The surface that this nanobody covers on a phage tail assembly protein from Pseudomonadota is a mixture of helix, strand and loop, with charged and polar side chains lying among hydrophobic ones. All structures and binding effects described here are computed, and none has been measured.

The target sequence is: MGSSVHPLVKAIKAHGEEVNEVTLRRPTPKEVKQIGRMPYLLDDDNKPTPNMGVISDYLVLCLGIPESSVDQLELLDLNKLTWAVIGFFLNAESTASTS

The starting nanobody is: QVQLQESGGGLVQAGGSLRLSCAASGTTFGIYSMGWYRQAPGKEREFVATIYSTGIIYYADSVKGRFTISRDNAKNTVYLQMNSLKPEDTAVYYCAVAILGRHITQYWGQGTQVTVSS

The predicted pose of the binder on its target:
Amino acid sequence: MGSSVHPLVKAIKAHGEEVNEVTLRRPTPKEVKQIGRMPYLLDDDNKPTPNMGVISDYLVLCLGIPESSVDQLELLDLNKLTWAVIGFFLNAESTASTS
Amino acid sequence: QVQLQESGGGLVQAGGSLRLSCAASGTTFGIYSMGWYRQAPGKEREFVATIYSTGIIYYADSVKGRFTISRDNAKNTVYLQMNSLKPEDTAVYYCAVAILGRHITQYWGQGTQVTVSS
């Protein structure tokens, strides 16, 4: 499966439409190069941490929603989607994930 | 820079159809959405339809079931098929594209007039 469905704990609005779930697809290598930065950084213990300066760009791209809709995400949803995006880079099982 | 060229506007009778086109040229690398907005005299510009690179499509409620957006990725062209036109659809229609790079940037066309006579 090339994408996964994520039910939202709280609906968001995209172009005036109420959205209760989002579909997360993998970014292509070309799209990653467009953004120019990985969605994670490594901390002092070489553990990945979210690159919050760029996560919104990945979510806009991978969910197909405007930036204003990303800003509406509940923190629980934002966190789950953030780690799902990072998982595309760091976890082979994320390519087959279901939400 | 991205240049947007709209075409297909004109005068049509109520109930008729028009097909709008918008071709993007120039630096088209990174286009992640293409869409249409419209502005009637004395009103604010309003959303009509957009299609994202994911294939996800959004329509304004006022046009659902009557308008269909599509894109040709090879030509960097977005289309708006407008059926069952009403006088209320009279407006200047603007093509809009969003490019994701270091910053999100939205580009606009010059607009094309659509006039629906009763």

Numbering runs sequentially along each chain and follows no antibody scheme. Each mutant is made from, and compared with, the working design, which is the best so far and initially the starting nanobody.

What valine in place of Phe29 produces, where the target is concerned, is far weaker predicted binding. The original CDR1 ring rests against the target's helical Lys30 and Gln34, whereas the mutant cannot be placed reliably. A short, branched side chain may cover less of that surface or alter the shape of the binder's loop.

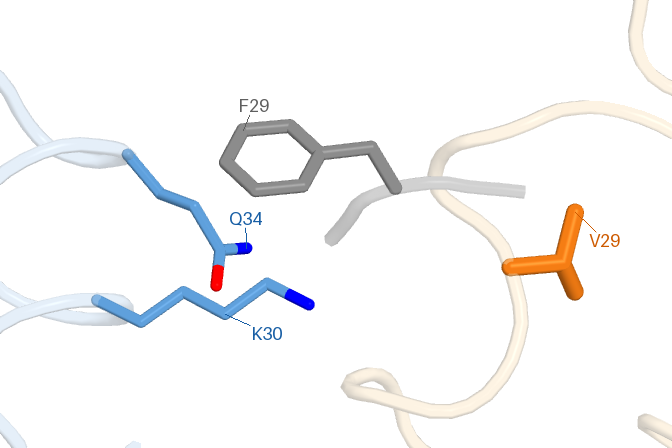
Valine in place of Phe29, overlaid on the earlier pose near target Lys30 and Gln34, with the old side chain gray, the new one orange and target residues blue. The close-ups each come from a single predicted structure, whose polar contacts are dashed; the text counts only contacts that most of the models share.

For lysine in place of Leu100, the affinity prediction is sharply down. This CDR3 leucine packs against the target's Ile35, Asp57 and Leu61, and its backbone hydrogen-bonds to the target's Gln34. The mutant has no dependable pose, but the cost of burying a charge among hydrophobic side chains plausibly outweighs any attraction to the aspartate.

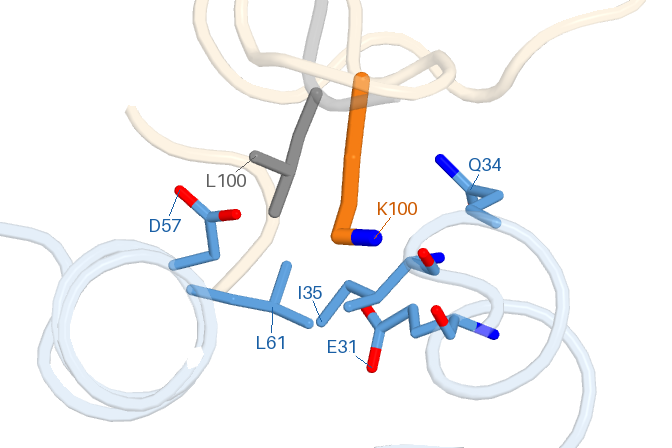
Lysine in place of Leu100, overlaid on the earlier pose among target Gln34, Ile35, Asp57 and Leu61.

The binder bearing glutamate in place of Thr50, lysine in place of Tyr52 and arginine in place of Gly101 is predicted to hold the target less well than the working design. Thr50 and Tyr52 of CDR2 originally meet the target's His15, while Gly101 of CDR3 only grazes its Gln34 and Ile35. Three new charges leave the binding mode uncertain, and their effects cannot be separated.

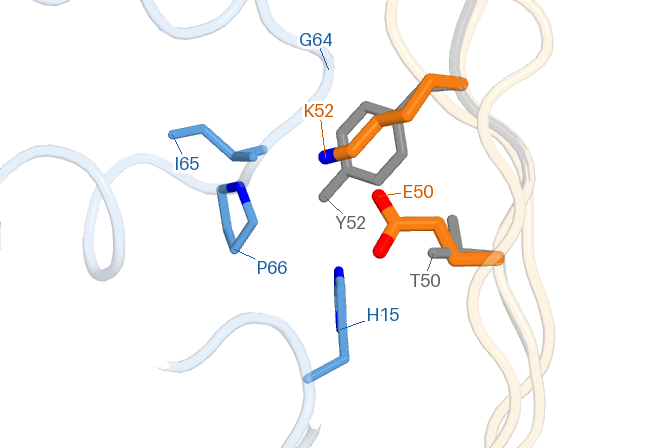
Lysine in place of Tyr52 and glutamate in place of Thr50, overlaid on the earlier pose near target His15, Gly64 and Ile65.

With phenylalanine in place of Tyr52, threonine in place of Ser53 and proline in place of Thr54, computed binding moves steeply downward. In the working design, Tyr52 hydrogen-bonds to the target's His15, while Ser53 bonds to, and Thr54 leans on, the target's Arg25. No convincing complex emerges. Losing the tyrosine hydroxyl or constraining CDR2 with proline could each contribute.

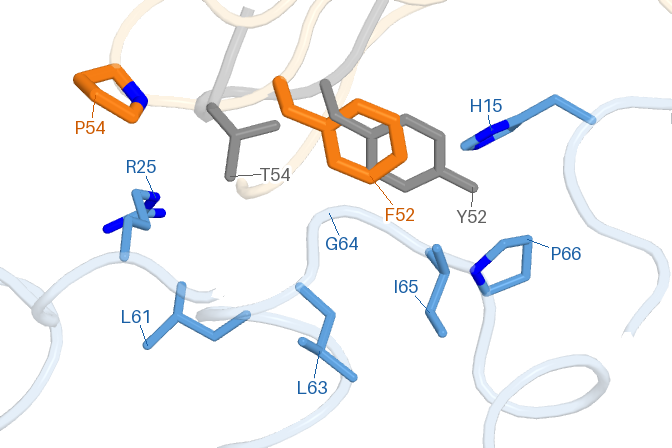
Phenylalanine in place of Tyr52 and proline in place of Thr54, with target His15, Arg25, Gly64 and Ile65.

The mutant with lysine in place of Thr54 looks, in the prediction, like a step backward. Threonine packs against Arg25 on a target strand, so lysine would bring one positive charge toward another. Repulsion is a reasonable inference, although the mutant's position is unresolved.

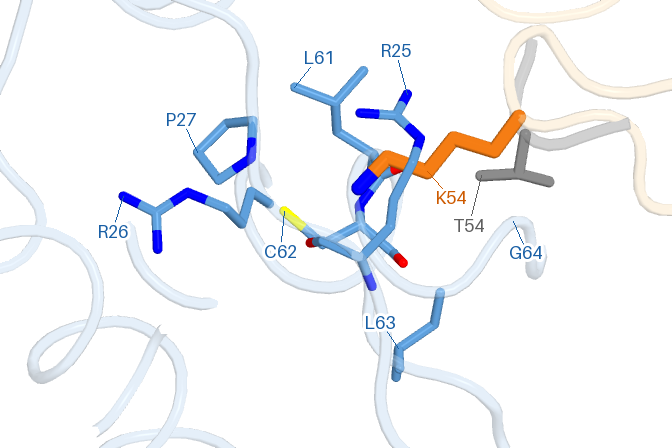
Lysine in place of Thr54, overlaid on the earlier pose near target Arg25.

Arginine in place of Tyr52 produces much weaker modelled binding. The tyrosine both hydrogen-bonds to the target's His15 and packs against that histidine, Gly64 and Ile65. Arginine yields no trustworthy pose, which suggests that a flexible cation cannot reproduce the fit of a rigid ring with a hydroxyl at its tip.

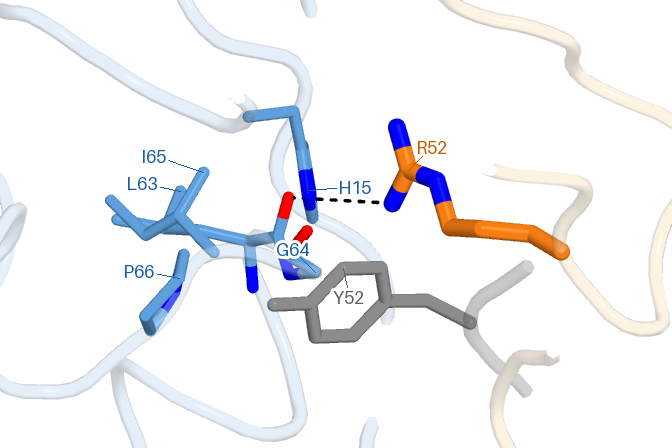
Arginine in place of Tyr52, with target His15, Gly64 and Ile65.

For tyrosine in place of Leu100, predicted affinity is down. The leucine's packing against the target's Ile35 and Leu61 gives way to an ill-defined complex. Taken with the lysine result, this suggests a site suited to a compact aliphatic group, where a large ring also fits poorly.

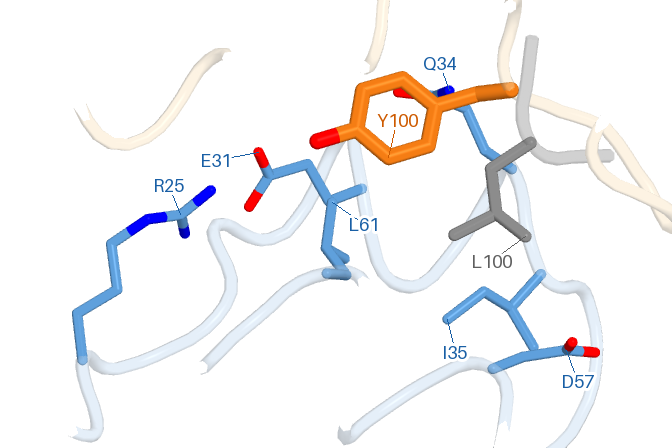
Tyrosine in place of Leu100, overlaid on the earlier pose among target Gln34, Ile35, Asp57 and Leu61.

The binder bearing aspartate in place of Ile56 is expected to stick about as well as the working design, which is retained. This CDR2 isoleucine only brushes the target's Leu63 and Gly64, and aspartate makes no lasting contact. Elsewhere, the binder's Tyr32 gains contacts with the target's Val60 and Leu61, while Phe29 and Thr50 lose theirs and the binder's Asp61 approaches the target's like-charged Glu17. Evidently the Phe29 contacts can lapse at little computed cost, so they may not fully explain the earlier valine result.

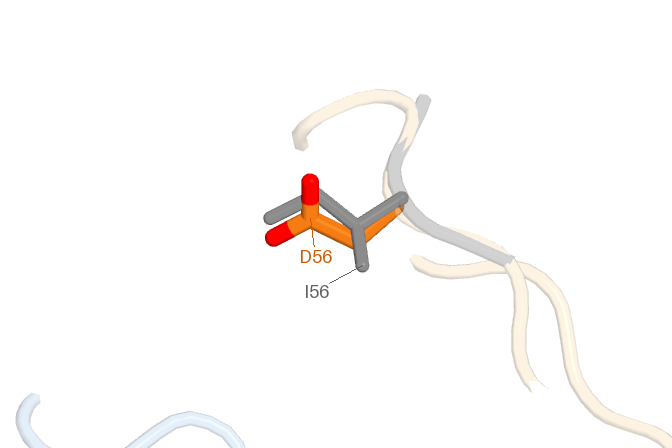
Aspartate in place of Ile56, with the old binder overlaid on the new pose and no target residue close enough to draw.

With methionine in place of Ile104, computed binding shows no clear direction, and the substitution is not kept. The CDR3 isoleucine lies against the target's Val60 and Glu67; methionine packs on its Val60 and Leu61 and forms a backbone hydrogen bond to its Asp57. The binder's Tyr32 again gains contacts, but Phe29 disengages and Ser53 loses its bond to the target's Arg25, so the changes may cancel.

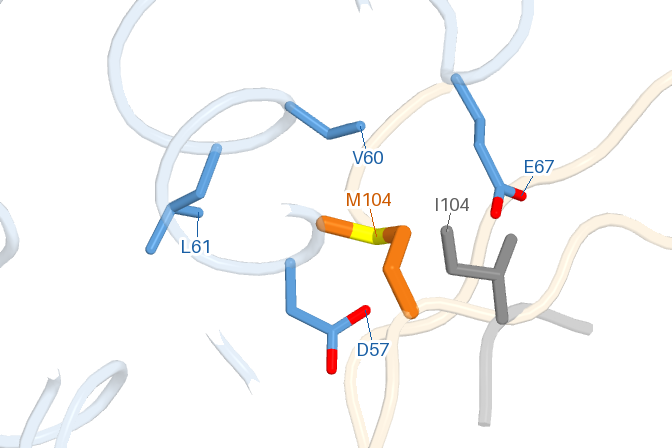
Methionine in place of Ile104, with target Asp57, Val60, Leu61 and Glu67.

The mutant with valine in place of Tyr32, phenylalanine in place of Ile56 and threonine in place of Tyr58 looks like a large predicted setback. Tyr32 of CDR1 originally packs on the target's Val60, and Tyr58 of CDR2 covers its Ala14, His15 and Glu17 while bonding to its Gly64 backbone. Both rings go as bulk arrives at the marginal position 56. The mutant cannot be docked with confidence, and no single substitution can be blamed.

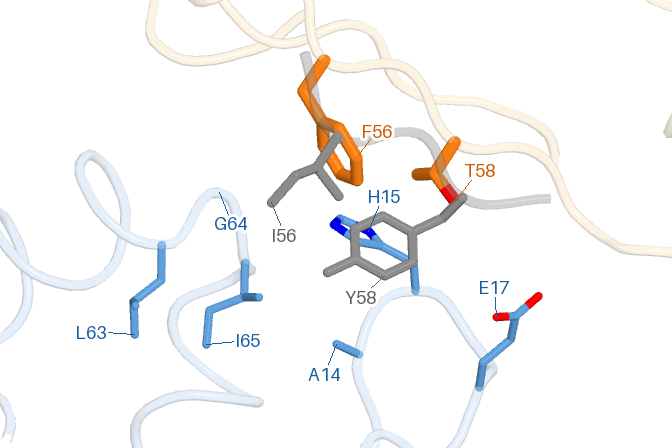
Threonine in place of Tyr58 and phenylalanine in place of Ile56, with target Ala14, His15, Glu17 and Gly64.

What lysine in place of Ile56 produces is essentially unaltered predicted binding, and the working design stands. Like aspartate, lysine gives up the faint contact with the target's Leu63 and Gly64 and finds no stable partner. Tolerance of either charge suggests that these side chains face solvent.

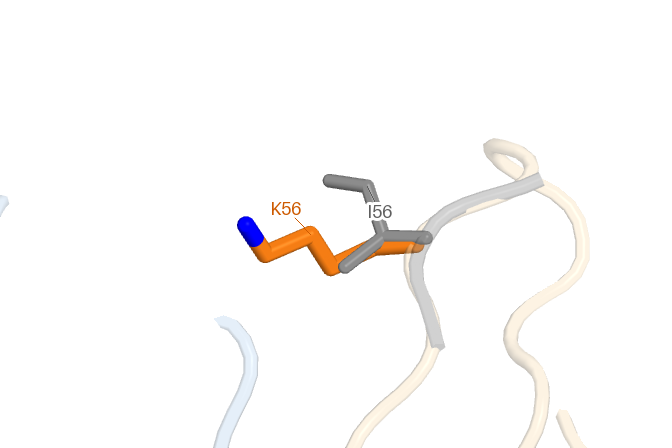
Lysine in place of Ile56, with the old binder overlaid on the new pose and no target residue within drawing range.

For glutamine in place of Ser53, asparagine in place of Leu100 and serine in place of Ile104, the affinity prediction falls a long way. The mutant, whose pose is indeterminate, replaces the binder's hydrogen-bond partner for the target's Arg25 and both aliphatic groups covering the target's Ile35, Val60 and Leu61. Lost hydrophobic packing is a likely contributor, though it is not tested separately.

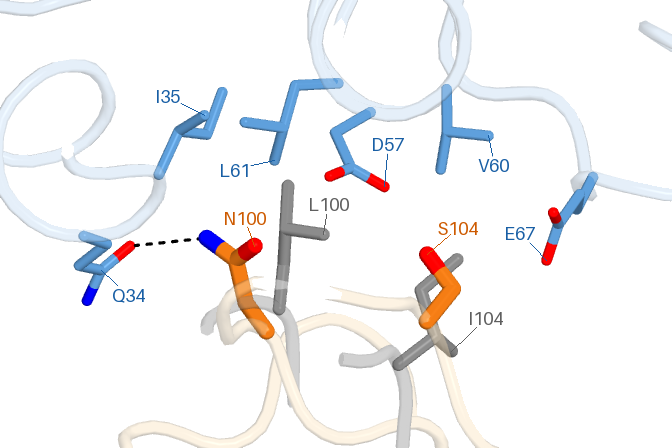
Asparagine in place of Leu100 and serine in place of Ile104, with target Ile35, Asp57, Val60 and Leu61.

The binder bearing tryptophan in place of Ile56 is predicted to stick less well than the working design. Isoleucine scarcely reaches the target's Leu63 and Gly64, yet tryptophan leaves no credible binding mode. Since either charge is tolerated here, crowding by the broad indole ring is a plausible cause.

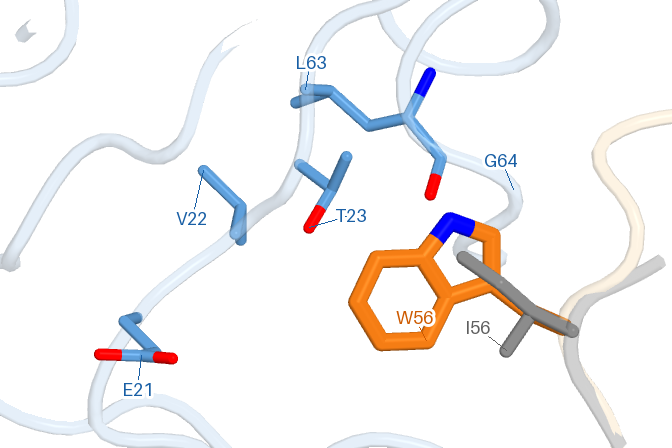
Tryptophan in place of Ile56, overlaid on the earlier pose near target Thr23, Leu63 and Gly64.

With leucine in place of Tyr52, glutamine in place of Thr54 and phenylalanine in place of Ile56, modelled binding heads strongly downward. The tyrosine that bonds to the target's His15 and the threonine beside its Arg25 are both gone, and the complex is poorly determined. The result agrees with the other replacements of Tyr52, without isolating that position.

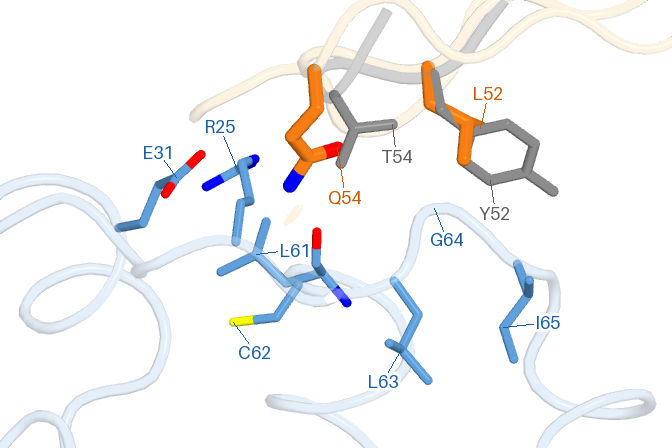
Leucine in place of Tyr52 and glutamine in place of Thr54, overlaid on the earlier pose near target Arg25, Gly64 and Ile65.

The mutant with leucine in place of Tyr32 looks like a large improvement in predicted binding, and it becomes the working design. Tyrosine packs on the target's Val60 alone, whereas leucine reaches both Val60 and Leu61. The backbones of the binder's Thr28 and Gly30 now hydrogen-bond to the target's Gln34, and that of Arg102 to the target's Arg37, although the binder's Phe29 leaves target Lys30 and its Leu100 leaves target Ile35. Leucine probably fits the hydrophobic patch more closely and lets the neighbouring loops settle.

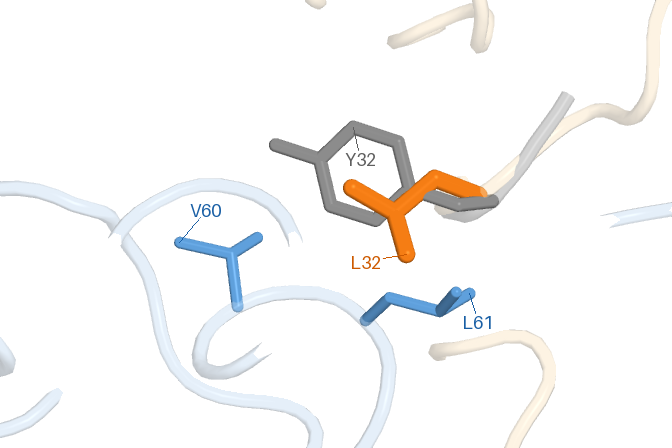
Leucine in place of Tyr32, with target Val60 and Leu61.

Arginine in place of Ile104 produces far weaker computed binding. Isoleucine now packs on the target's Asp57 and Val60; arginine keeps the Val60 contact and forms salt bridges to the target's Asp57 and Glu67, and the binder's Leu100 also gains contacts. However, the recently acquired backbone bonds from the binder's Thr28 and Arg102 disappear. The contacts do not readily explain so large a loss, though exposed salt bridges often repay little of the cost of shedding water.

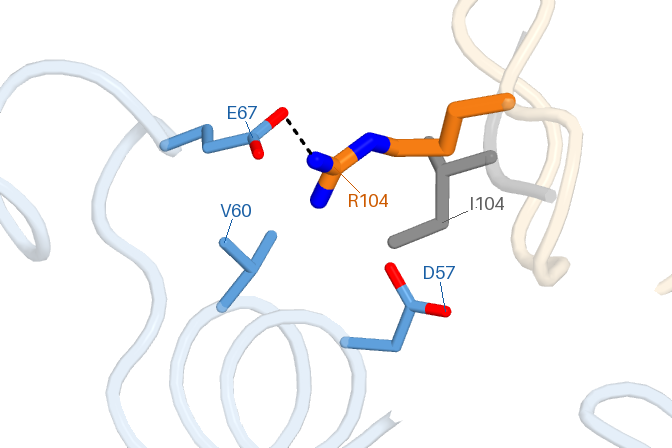
Arginine in place of Ile104, with target Asp57, Val60 and Glu67.

For serine in place of Gly30, predicted affinity is up, and the substitution is carried forward. Serine preserves this CDR1 position's backbone hydrogen bond to the target's Gln34 and adds another through its hydroxyl. The binder's Thr28 loses its bond to that glutamine, but Leu100 packs on the target's Gln34 and Ile35, and Arg102 bonds to the Gln34 backbone. The added bond, perhaps helped by a less flexible loop, plausibly accounts for the gain.

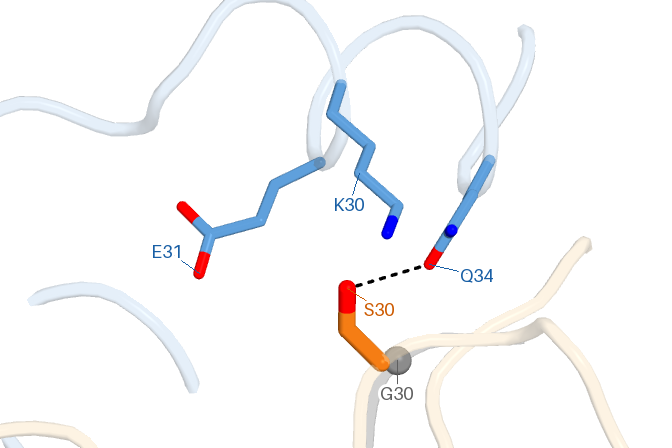
Serine in place of Gly30, with target Lys30, Glu31 and Gln34.

The binder bearing asparagine in place of Ser53, proline in place of Tyr58 and isoleucine in place of Leu100 is predicted to stick better than the working design, and succeeds it. Position 53 switches its hydrogen bond from the target's Arg25 to its Glu31. Proline retains only the tyrosine's packing on target His15, while isoleucine keeps target Glu31 and Leu61 but releases Gln34 and Ile35. The binder's Tyr52 now bonds to the target's Gly64 backbone, and its His103 engages the target's Asp57, while packing from Thr50 to target His15 and from Tyr52 to target Ile65 lapses. The credit belongs to the combination.

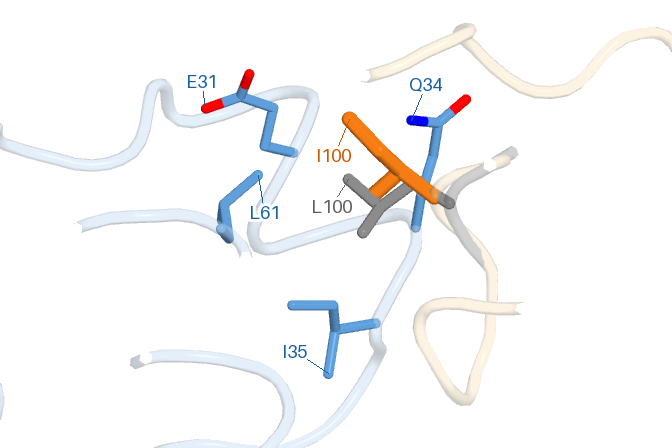
Isoleucine in place of Leu100, with target Glu31, Gln34, Ile35 and Leu61.

With serine in place of Asn53, leucine in place of Ile100 and lysine in place of Arg102, computed binding turns sharply downward, and the working design is unchanged. Two substitutions restore starting residues. The third replaces an arginine that packs on the target's Arg37, despite their like charges, and bonds through its backbone to the target's Gln34 and Arg37. No reliable pose remains, and either the reversions or the lysine could be responsible.

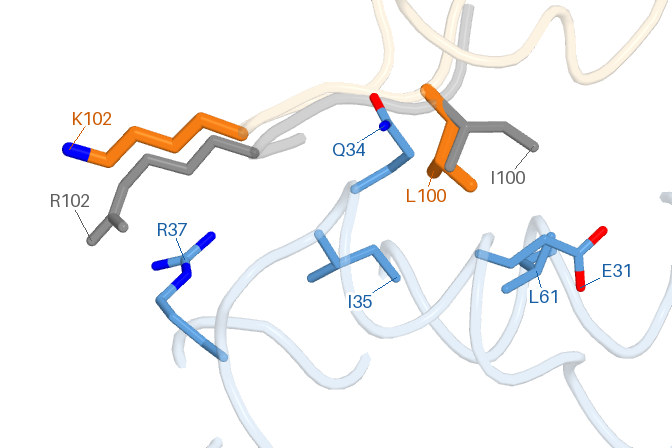
Leucine in place of Ile100 and lysine in place of Arg102, with target Glu31, Gln34, Arg37 and Leu61.

The best design overall therefore carries Ser30, Leu32, Asn53, Pro58 and Ile100. It has a confidently modelled interface and is predicted to bind far better than the starting nanobody.

Its sequence is: QVQLQESGGGLVQAGGSLRLSCAASGTTFSILSMGWYRQAPGKEREFVATIYNTGIIPYADSVKGRFTISRDNAKNTVYLQMNSLKPEDTAVYYCAVAIIGRHITQYWGQGTQVTVSS

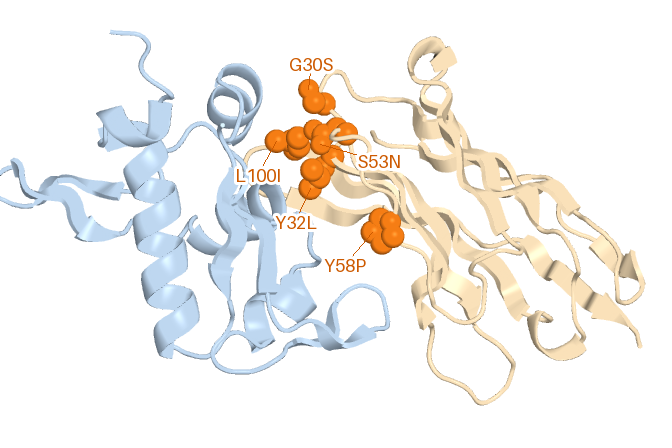
The whole final complex, with the target pale blue, the binder pale orange and the side chains that differ from the start as orange spheres.

On this target, the predictions favor aliphatic side chains over the helical Val60 and Leu61: leucine at binder position 32, isoleucine or leucine at 100, and isoleucine at 104, where methionine is also tolerated in the starting design. Around this patch they favor hydrogen bonds to the target's Gln34, especially from serine at binder position 30, with Phe29 retained beside it. The binder's Tyr52 is best left to engage the target's His15 and Gly64, and Thr54 to rest on its Arg25. Asn53, Pro58 and Ile100 are supported as a set, alongside the binder's Arg102 and His103, which meet the target's Arg37 and Asp57.

The predictions disfavor valine at binder position 29, positive charge at 52, 54, 100 or 104, and large rings at 56 or 100. Position 56 accepts either charge without benefit, and at 104 even new salt bridges to the target's acidic residues appear a poor exchange for a hydrophobic side chain that fits.